VapC7 is a bacterial ribonuclease of the VapC toxin family. Its site in this study was a mostly helical surface, with nonpolar patches bordered by loops and charged side chains.

Target sequence: MIVLDTTVLVYAKGAEHPLRDPCRDLVAAIADERIAATTTAEVIQEFVHVRARRRDRSDAAALGRVTMPNCSRRYSPSIEATSKRGLTLFETTPGLEACDAVLAAVAASAGATALVSADPAFADLSDVVHVIPDAAGMVSLLGDR

Starting binder: GESEEEQLRELQEIYDRALESGNFDEALADIADFLAKYPDMSDEVRTAMFIVLARIIVDSKDD

The two are predicted to dock like this:
């Protein structure tokens, strides 16, 4: 069982990008029940927000900042928006943003084989295996060497 | 809350509506509402919910 974040969902539904096809492959594997996956309510809610902003931004494309590959800092939730949950979680996973710490804690508690995210902030976790959802990551998660 | 069988039936209805309408963002909102409605859902139901979301993503049109 793996845990994934918003970046996987955004790339799978997004415009052309090197991570789009690998993220689509992962989502297809979940749909076909070839791999078990879960995430948090906060990830689903963030994905809803990303989609809603895209629909409302027909003439605001100049900013071009709905997608956030390796740029979670641009959409890093304001500390105020996640402050209550973030404060509790910072105590357990130093060096992570609050929402990332919740996700990492879920992955560790569930015994997940991987936390899949395009965000490099997860790279230094000791009790969670971080996988970037690129072509090499898909070989690691889905096999077929 | 509703029984596990009723929760699974509700997920099937969400998927069926998504297929008929082709409206991805409405289906995603239905998934978010389901998640909020059943905060104590079992691991089996949570897994089924995510499979439904994944199927909706695969079946949807590219942006």
């Amino acid at each position: 069982m793996i845990v994934l974040d918003t970046t996987v969902l955004v790339y799978a539904k997004g415009a052309e990008h090197p991570l789009r096809d690998p993220c689509r492959d992962l989502v297809a594997a979940i749909a076909d029940e070839r791999i078990a996956a879960t995430t948090t309510a906060e990830v689903i809610q963030e994905f809803v927000h990303v989609r809603a902003r895209r629909r409302d931004r027909s003439d605001a494309a100049a900013l071009g900042r709905v997608t956030m590959p390796n740029c979670s800092r641009r959409y890093s939730p304001s500390i105020e928006a996640t402050s209550k949950r973030g404060l509790t979680l910072f105590e357990t996973t130093p060096g992570l943003e609050a929402c990332d710490a919740v996700l990492a804690a879920v992955a560790a508690s569930a015994g997940a084989t991987a936390l899949v995210s395009a965000d490099p902030a997860f790279a230094d976790l000791s009790d969670v295996v971080h996988v970037i959802p690129d072509a090499a990551g898909m070989v690691s998660l889905l096999g077929d060497r | 809350g509703e029984s596990e069988e009723e929760q699974l039936r509700e997920l099937q209805e969400i998927y069926d509506r998504a297929l008929e309408s082709g409206n991805f963002d409405e289906a995603l909102a239905d998934i978010a509402d389901f998640l909020a409605k059943y905060p104590d859902m079992s691991d089996e139901v949570r897994t089924a919910m995510f499979i439904v979301l994944a199927r909706i993503i695969v079946d949807s049109k590219d942006d």

The binder met this surface with its second and third helices and its tail. All structures and binding changes described here were computed, and none was measured. Each mutant was compared with the parent sequence, the best design up to that point.

The first mutant was F50Y+I57V, in the binder's third helix. F50 had packed against target L4, I30, A37, T39 and I44, and I57 against V27. Predicted affinity stayed about as it was, and the parent sequence was kept. Y50 gave up its nonpolar partners but hydrogen-bonded to the target's T39 backbone, while V57 touched L9, K13 and V27. Gains and losses may have cancelled.

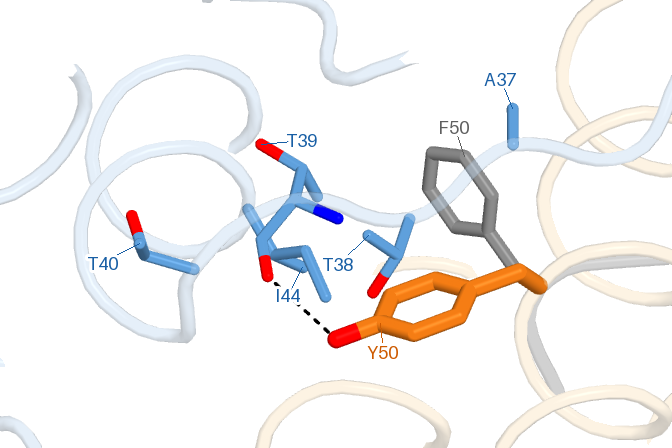
F50Y near target A37, T38, T39 and I44, with the old binder laid onto the new pose, the old side chain in gray, the new in orange and target residues in blue. Only one of the repeated predictions is pictured each time, with dashes for its possible hydrogen bonds; some don't hold up in repeat predictions, and the text doesn't count them.

A54F+V58Y enlarged two residues on the same helix. A54 had rested on target I30 and A31, and V58 on V27 and A28. The pair weakened the modelled interaction and was dropped. F54 reached target L4 and L9, but binder F50 lost L4, I30 and A37, and Y58 lost V27. The new rings may have crowded out existing packing.

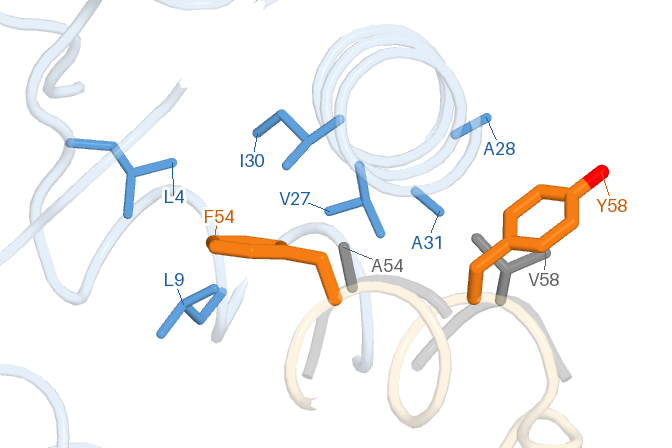
A54F+V58Y with target L4, L9, V27, A28, I30 and A31.

In D25A+K61R, the second-helix residue D25 had formed salt bridges with target R51 and R55, and the backbone of tail residue K61 had hydrogen-bonded to K13. Binding was expected to be comparable, so the parent sequence stood. A25 only grazed target R55, and R61 had no lasting contact, suggesting that the original polar links were dispensable.

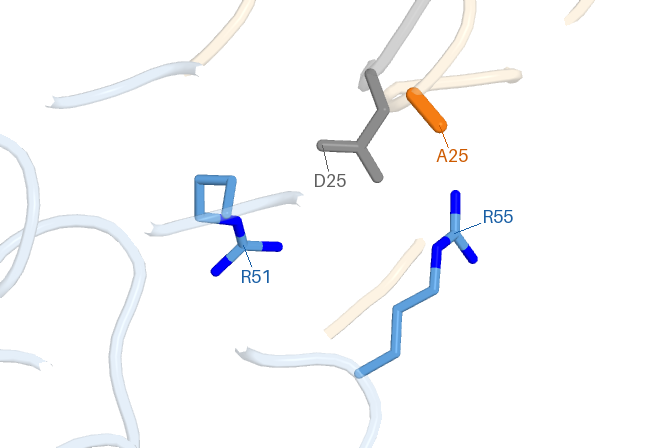
D25A beside target R51 and R55.

I57F replaced the binder isoleucine lying against target V27. Computed binding was essentially unaltered, and the mutation was not retained. The ring spread across target L9, A12, K13, V27 and F47, while binder D63 lost its salt bridge to K13. Evidently there was room for bulk here, with little reward for supplying it.

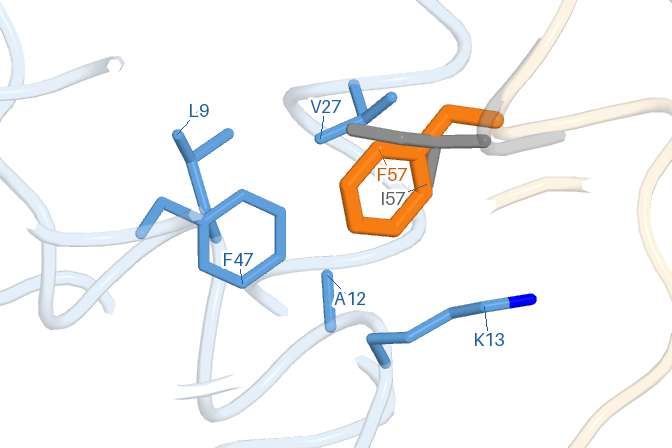
I57F among target L9, A12, K13, V27 and F47.

L28F+A54L changed both contacting helices. L28 had packed on target F47, V48 and R51, and A54 on I30 and A31. The prediction was probably no real difference, and neither mutation was kept. F28 added target K13, but binder F24 lost K13, F47 and R51, so one ring seemed to have displaced another. L54 lay against target V27 and I30.

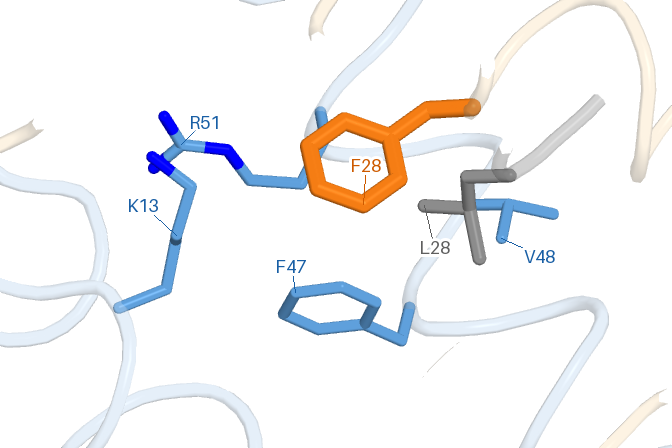
L28F with target K13, F47, V48 and R51.

V58E introduced an acid where the binder's valine had covered target V27 and A28. It lowered predicted affinity and was discarded. E58 kept A28, lost V27 and sat close to target D32. Repulsion between like charges, together with poorer nonpolar packing, was the likely cause.

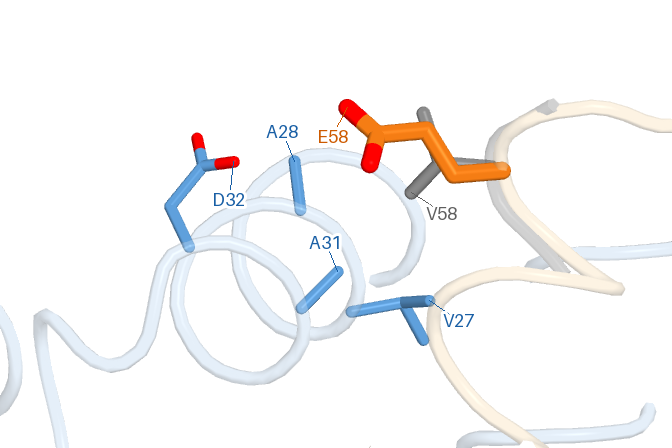
V58E near target V27, A28, A31 and D32.

L28M exchanged the branched binder residue on target F47, V48 and R51 for an unbranched one. It strengthened the modelled interaction, and this mutant became the parent sequence. M28 kept the same partners, but new contacts appeared elsewhere: binder I31 met target V48, L35 met Q45, and R46 hydrogen-bonded to the T39 backbone. Methionine's flexibility may have let the helices settle more closely.

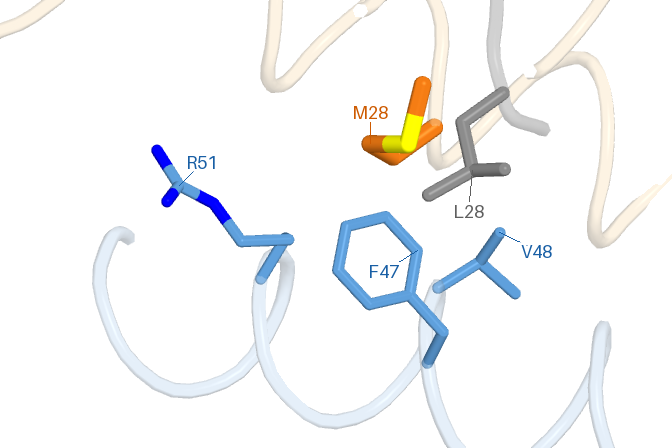
L28M against target F47, V48 and R51.

D25K+F50H came next. In the new parent sequence, D25 lay against target R55, and F50 covered L4, L9, I30, A37 through T39, and I44. Binding was predicted to be far poorer, and the pair was rejected. H50 hydrogen-bonded to target A37 and T39 but left the large nonpolar residues, while K25 touched A52. Lost packing could have contributed, although F50Y had shed similar contacts without a net penalty. So could a positive charge near the target's arginines.

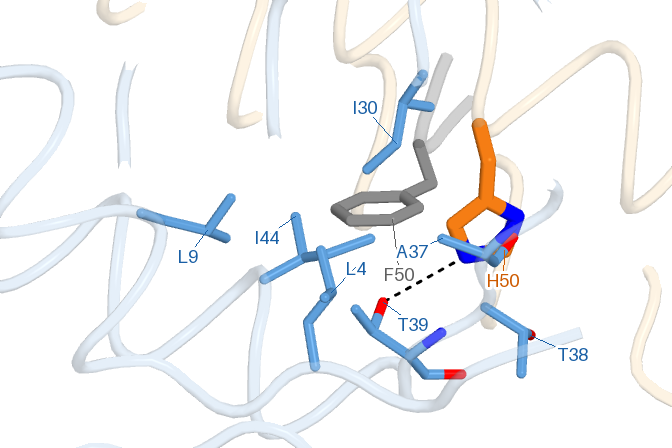
F50H with target L4, L9, I30, A37, T38, T39 and I44.

V58Y was then made alone, again replacing the binder's contact with target V27 and A28. Computed binding was weaker, so valine stayed. Y58 packed only on A28. Like glutamate, tyrosine lost V27, which suggested that a compact nonpolar side chain fitted this spot best.

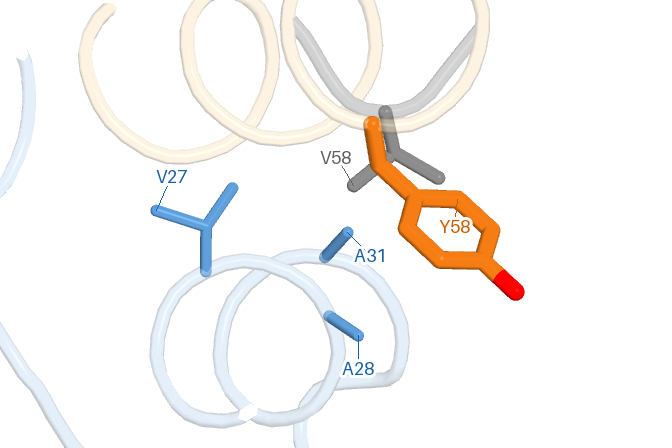
V58Y beside target V27, A28 and A31.

E20A removed a charge from the binder's first helix, where E20 had no persistent contact with the target. There was probably no real difference in predicted affinity, and the parent sequence remained. A20 made no steady contact either, as befitted a position outside the interface.

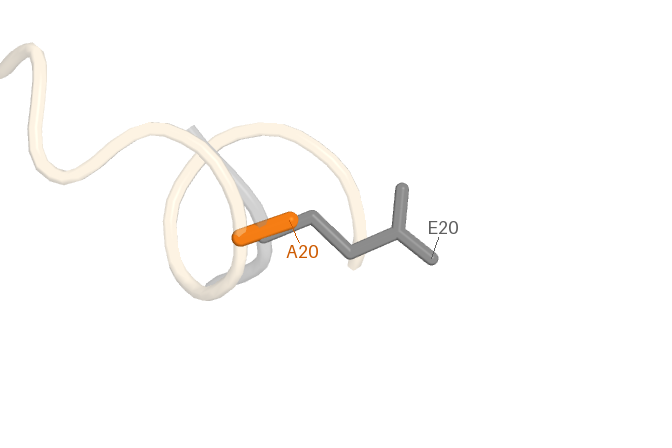
E20A, with no target residue near enough to be drawn.

D25N+A32K altered the binder's second helix, where D25 had leaned on target R55 and A32 had just brushed V48. Predicted affinity was left about as it was, and the pair was set aside. N25 made only glancing contacts, while K32 packed on target V48 and hydrogen-bonded to H49. These additions apparently offered little net benefit.

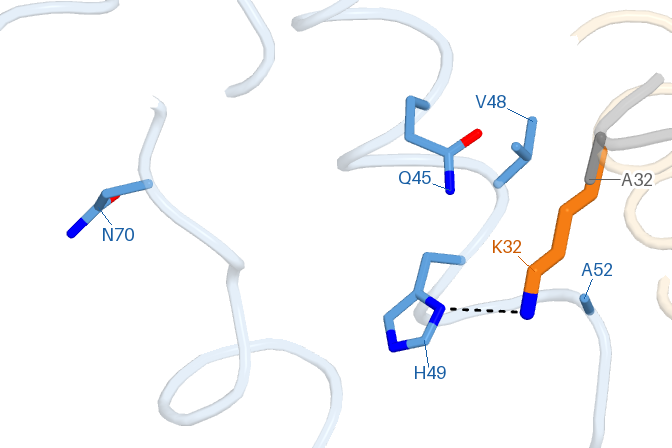
A32K near target Q45, V48, H49 and A52.

F24D+I51D replaced two nonpolar binder residues with acids. F24 had packed on target K13, F47 and R51, and I51 on E33. The modelled interaction weakened, and the mutant was dropped. D24 formed salt bridges with target K13 and R51 but lost F47, and D51 scarcely reached I30. Charge pairing may have been a poor substitute for the ring, though an acid placed near target E33 could also have hurt.

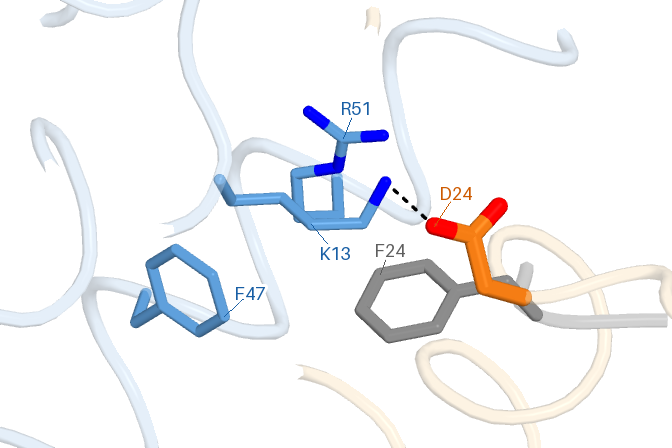
F24D with target K13, F47 and R51.

F24D+S60Y paired the same substitution of the binder's ring with a change at S60, which had hydrogen-bonded to target K13. Binding was expected to be poorer, and the parent sequence stood. D24 made a salt bridge to K13, Y60 bonded to K13 through its backbone, and binder M28 lost target R51. The loss of F24 was a plausible common cause in both mutants, but it was never tested alone.

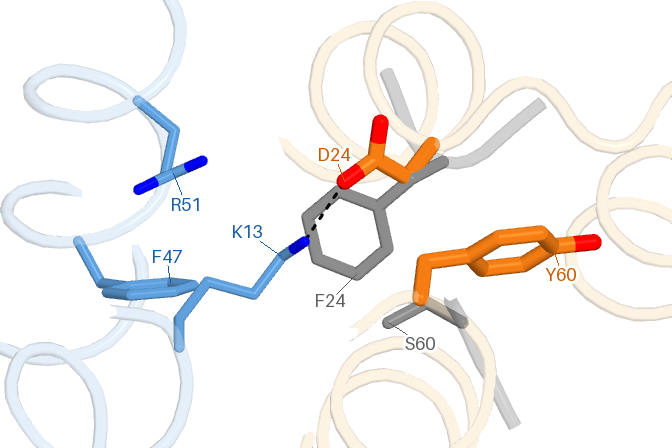
F24D+S60Y beside target K13, F47 and R51.

In M49I+D62N, binder M49 had touched target I44, and the tail residue D62 had formed a salt bridge with R24. Computed binding hardly changed, and neither mutation was carried forward. I49 kept I44, while N62 hydrogen-bonded to target R24 and the backbone of A12, K13 and G14. Binder S60 meanwhile lost its bond to K13, so the tail seemed to trade one polar arrangement for another.

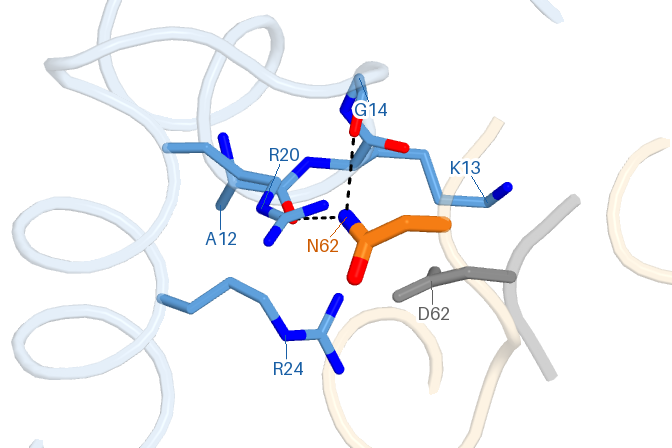
D62N near target A12, K13, G14 and R24.

D25V+A36S changed the binder residue resting on target R55 and another with no steady contact. The prediction was a probable loss in affinity, and the mutant was discarded. The binder shifted: V25 packed on target R51 and D59, and S36 grazed A41 and Q45. Binder M28, I31 and L35 lost target R51, V48 and Q45, respectively. That disrupted packing was the likely cost, though either mutation could have prompted it.

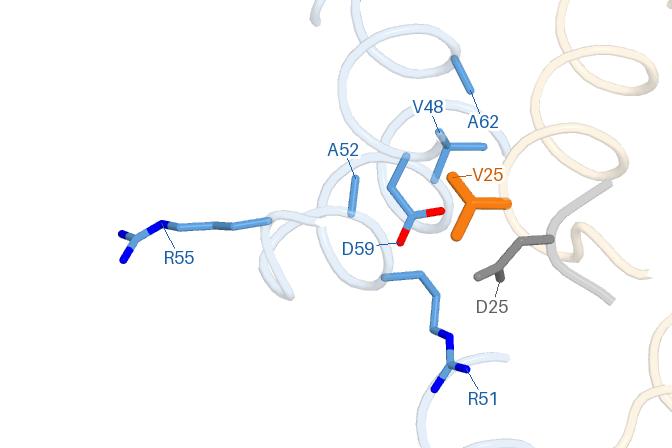
D25V near target R51, A52, R55 and D59.

D25E+F50L lengthened the binder acid beside target R55 and shrank the residue covering L4, L9, I30, A37 through T39, and I44. Predicted affinity improved, and this mutant became the parent sequence. L50 retained target L4 and A37 through T39. E25 packed on target R53 and formed a backbone-to-backbone hydrogen bond with it. Nearby, binder E26 and D30 engaged target R55, and A29 met A52. A closer fit along this arginine-rich loop may have explained the gain, but neither mutation could be credited alone.

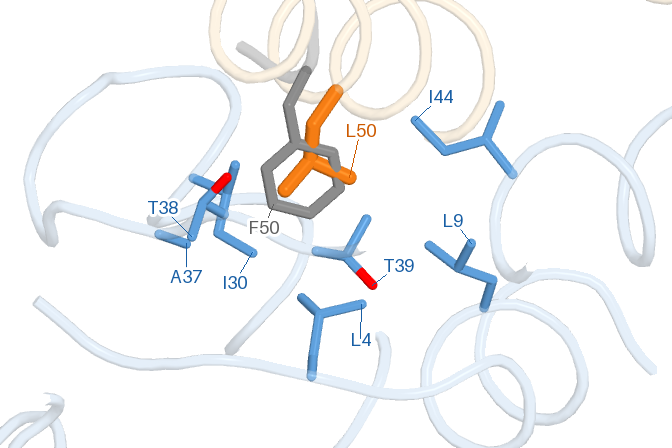
F50L with target L4, L9, I30, A37, T38, T39 and I44.

In A32S+R55K, binder A32 had lightly touched target V48, while binder R55 had hydrogen-bonded to the target's A31 backbone and formed a salt bridge with E33. The modelled interaction was about the same, so the parent sequence was kept. S32 still brushed V48, and K55 merely packed on A31. New tail contacts with target K13 and R20 may have offset the lost bonds.

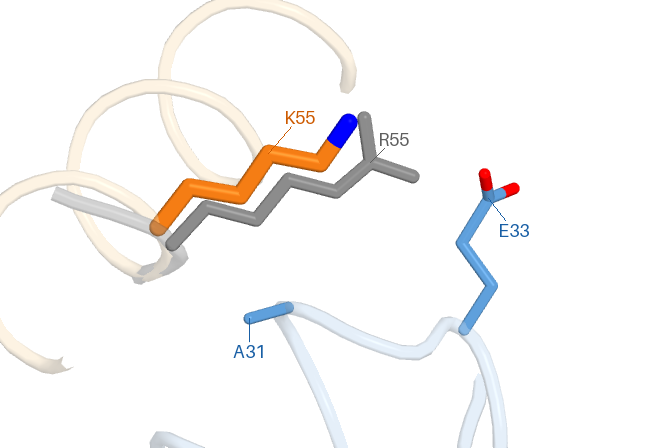
R55K beside target A31 and E33.

The best design overall carried D25E+L28M+F50L. It was predicted to bind far better than the starting binder, with a confidently modelled interface.

Final binder: GESEEEQLRELQEIYDRALESGNFEEAMADIADFLAKYPDMSDEVRTAMLIVLARIIVDSKDD

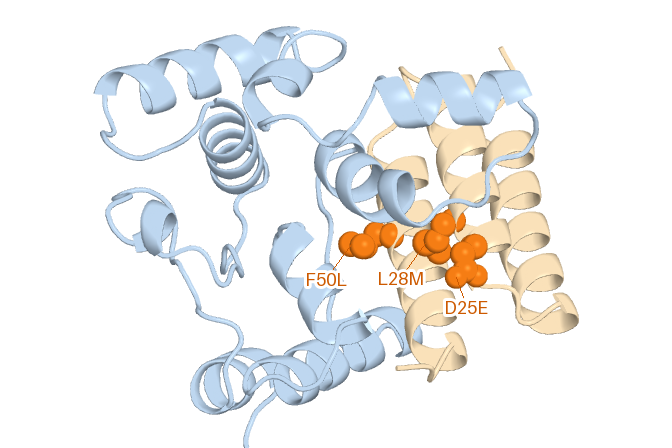
The whole final complex, with the target in pale blue, the binder in pale orange and side chains that differ from the start as orange spheres.

The predictions favored a nonpolar core on both contacting helices. On the second, that meant flexible methionine at binder position 28 against target F47, V48 and R51, flanked by F24, I31 and L35. On the third, it meant compact valine at position 58 over target V27 and A28, and leucine at position 50 against L4 and A37 through T39. Alanine sufficed at binder position 54, and position 57 accepted nonpolar residues of varied size. At the edge, the favored design had E25, E26 and D30 along the target loop bearing R53 and R55, with the evidence for E25 and L50 resting on their combination.

The clearest things to avoid were glutamate or tyrosine at binder position 58. Aspartate at 24 or 51, lysine or valine at 25, histidine at 50 and phenylalanine at 54 were also suspect, although each was seen only alongside another mutation. Extra hydrogen bonds and salt bridges did not reliably improve predicted binding, and were best sought while the nonpolar core stayed seated.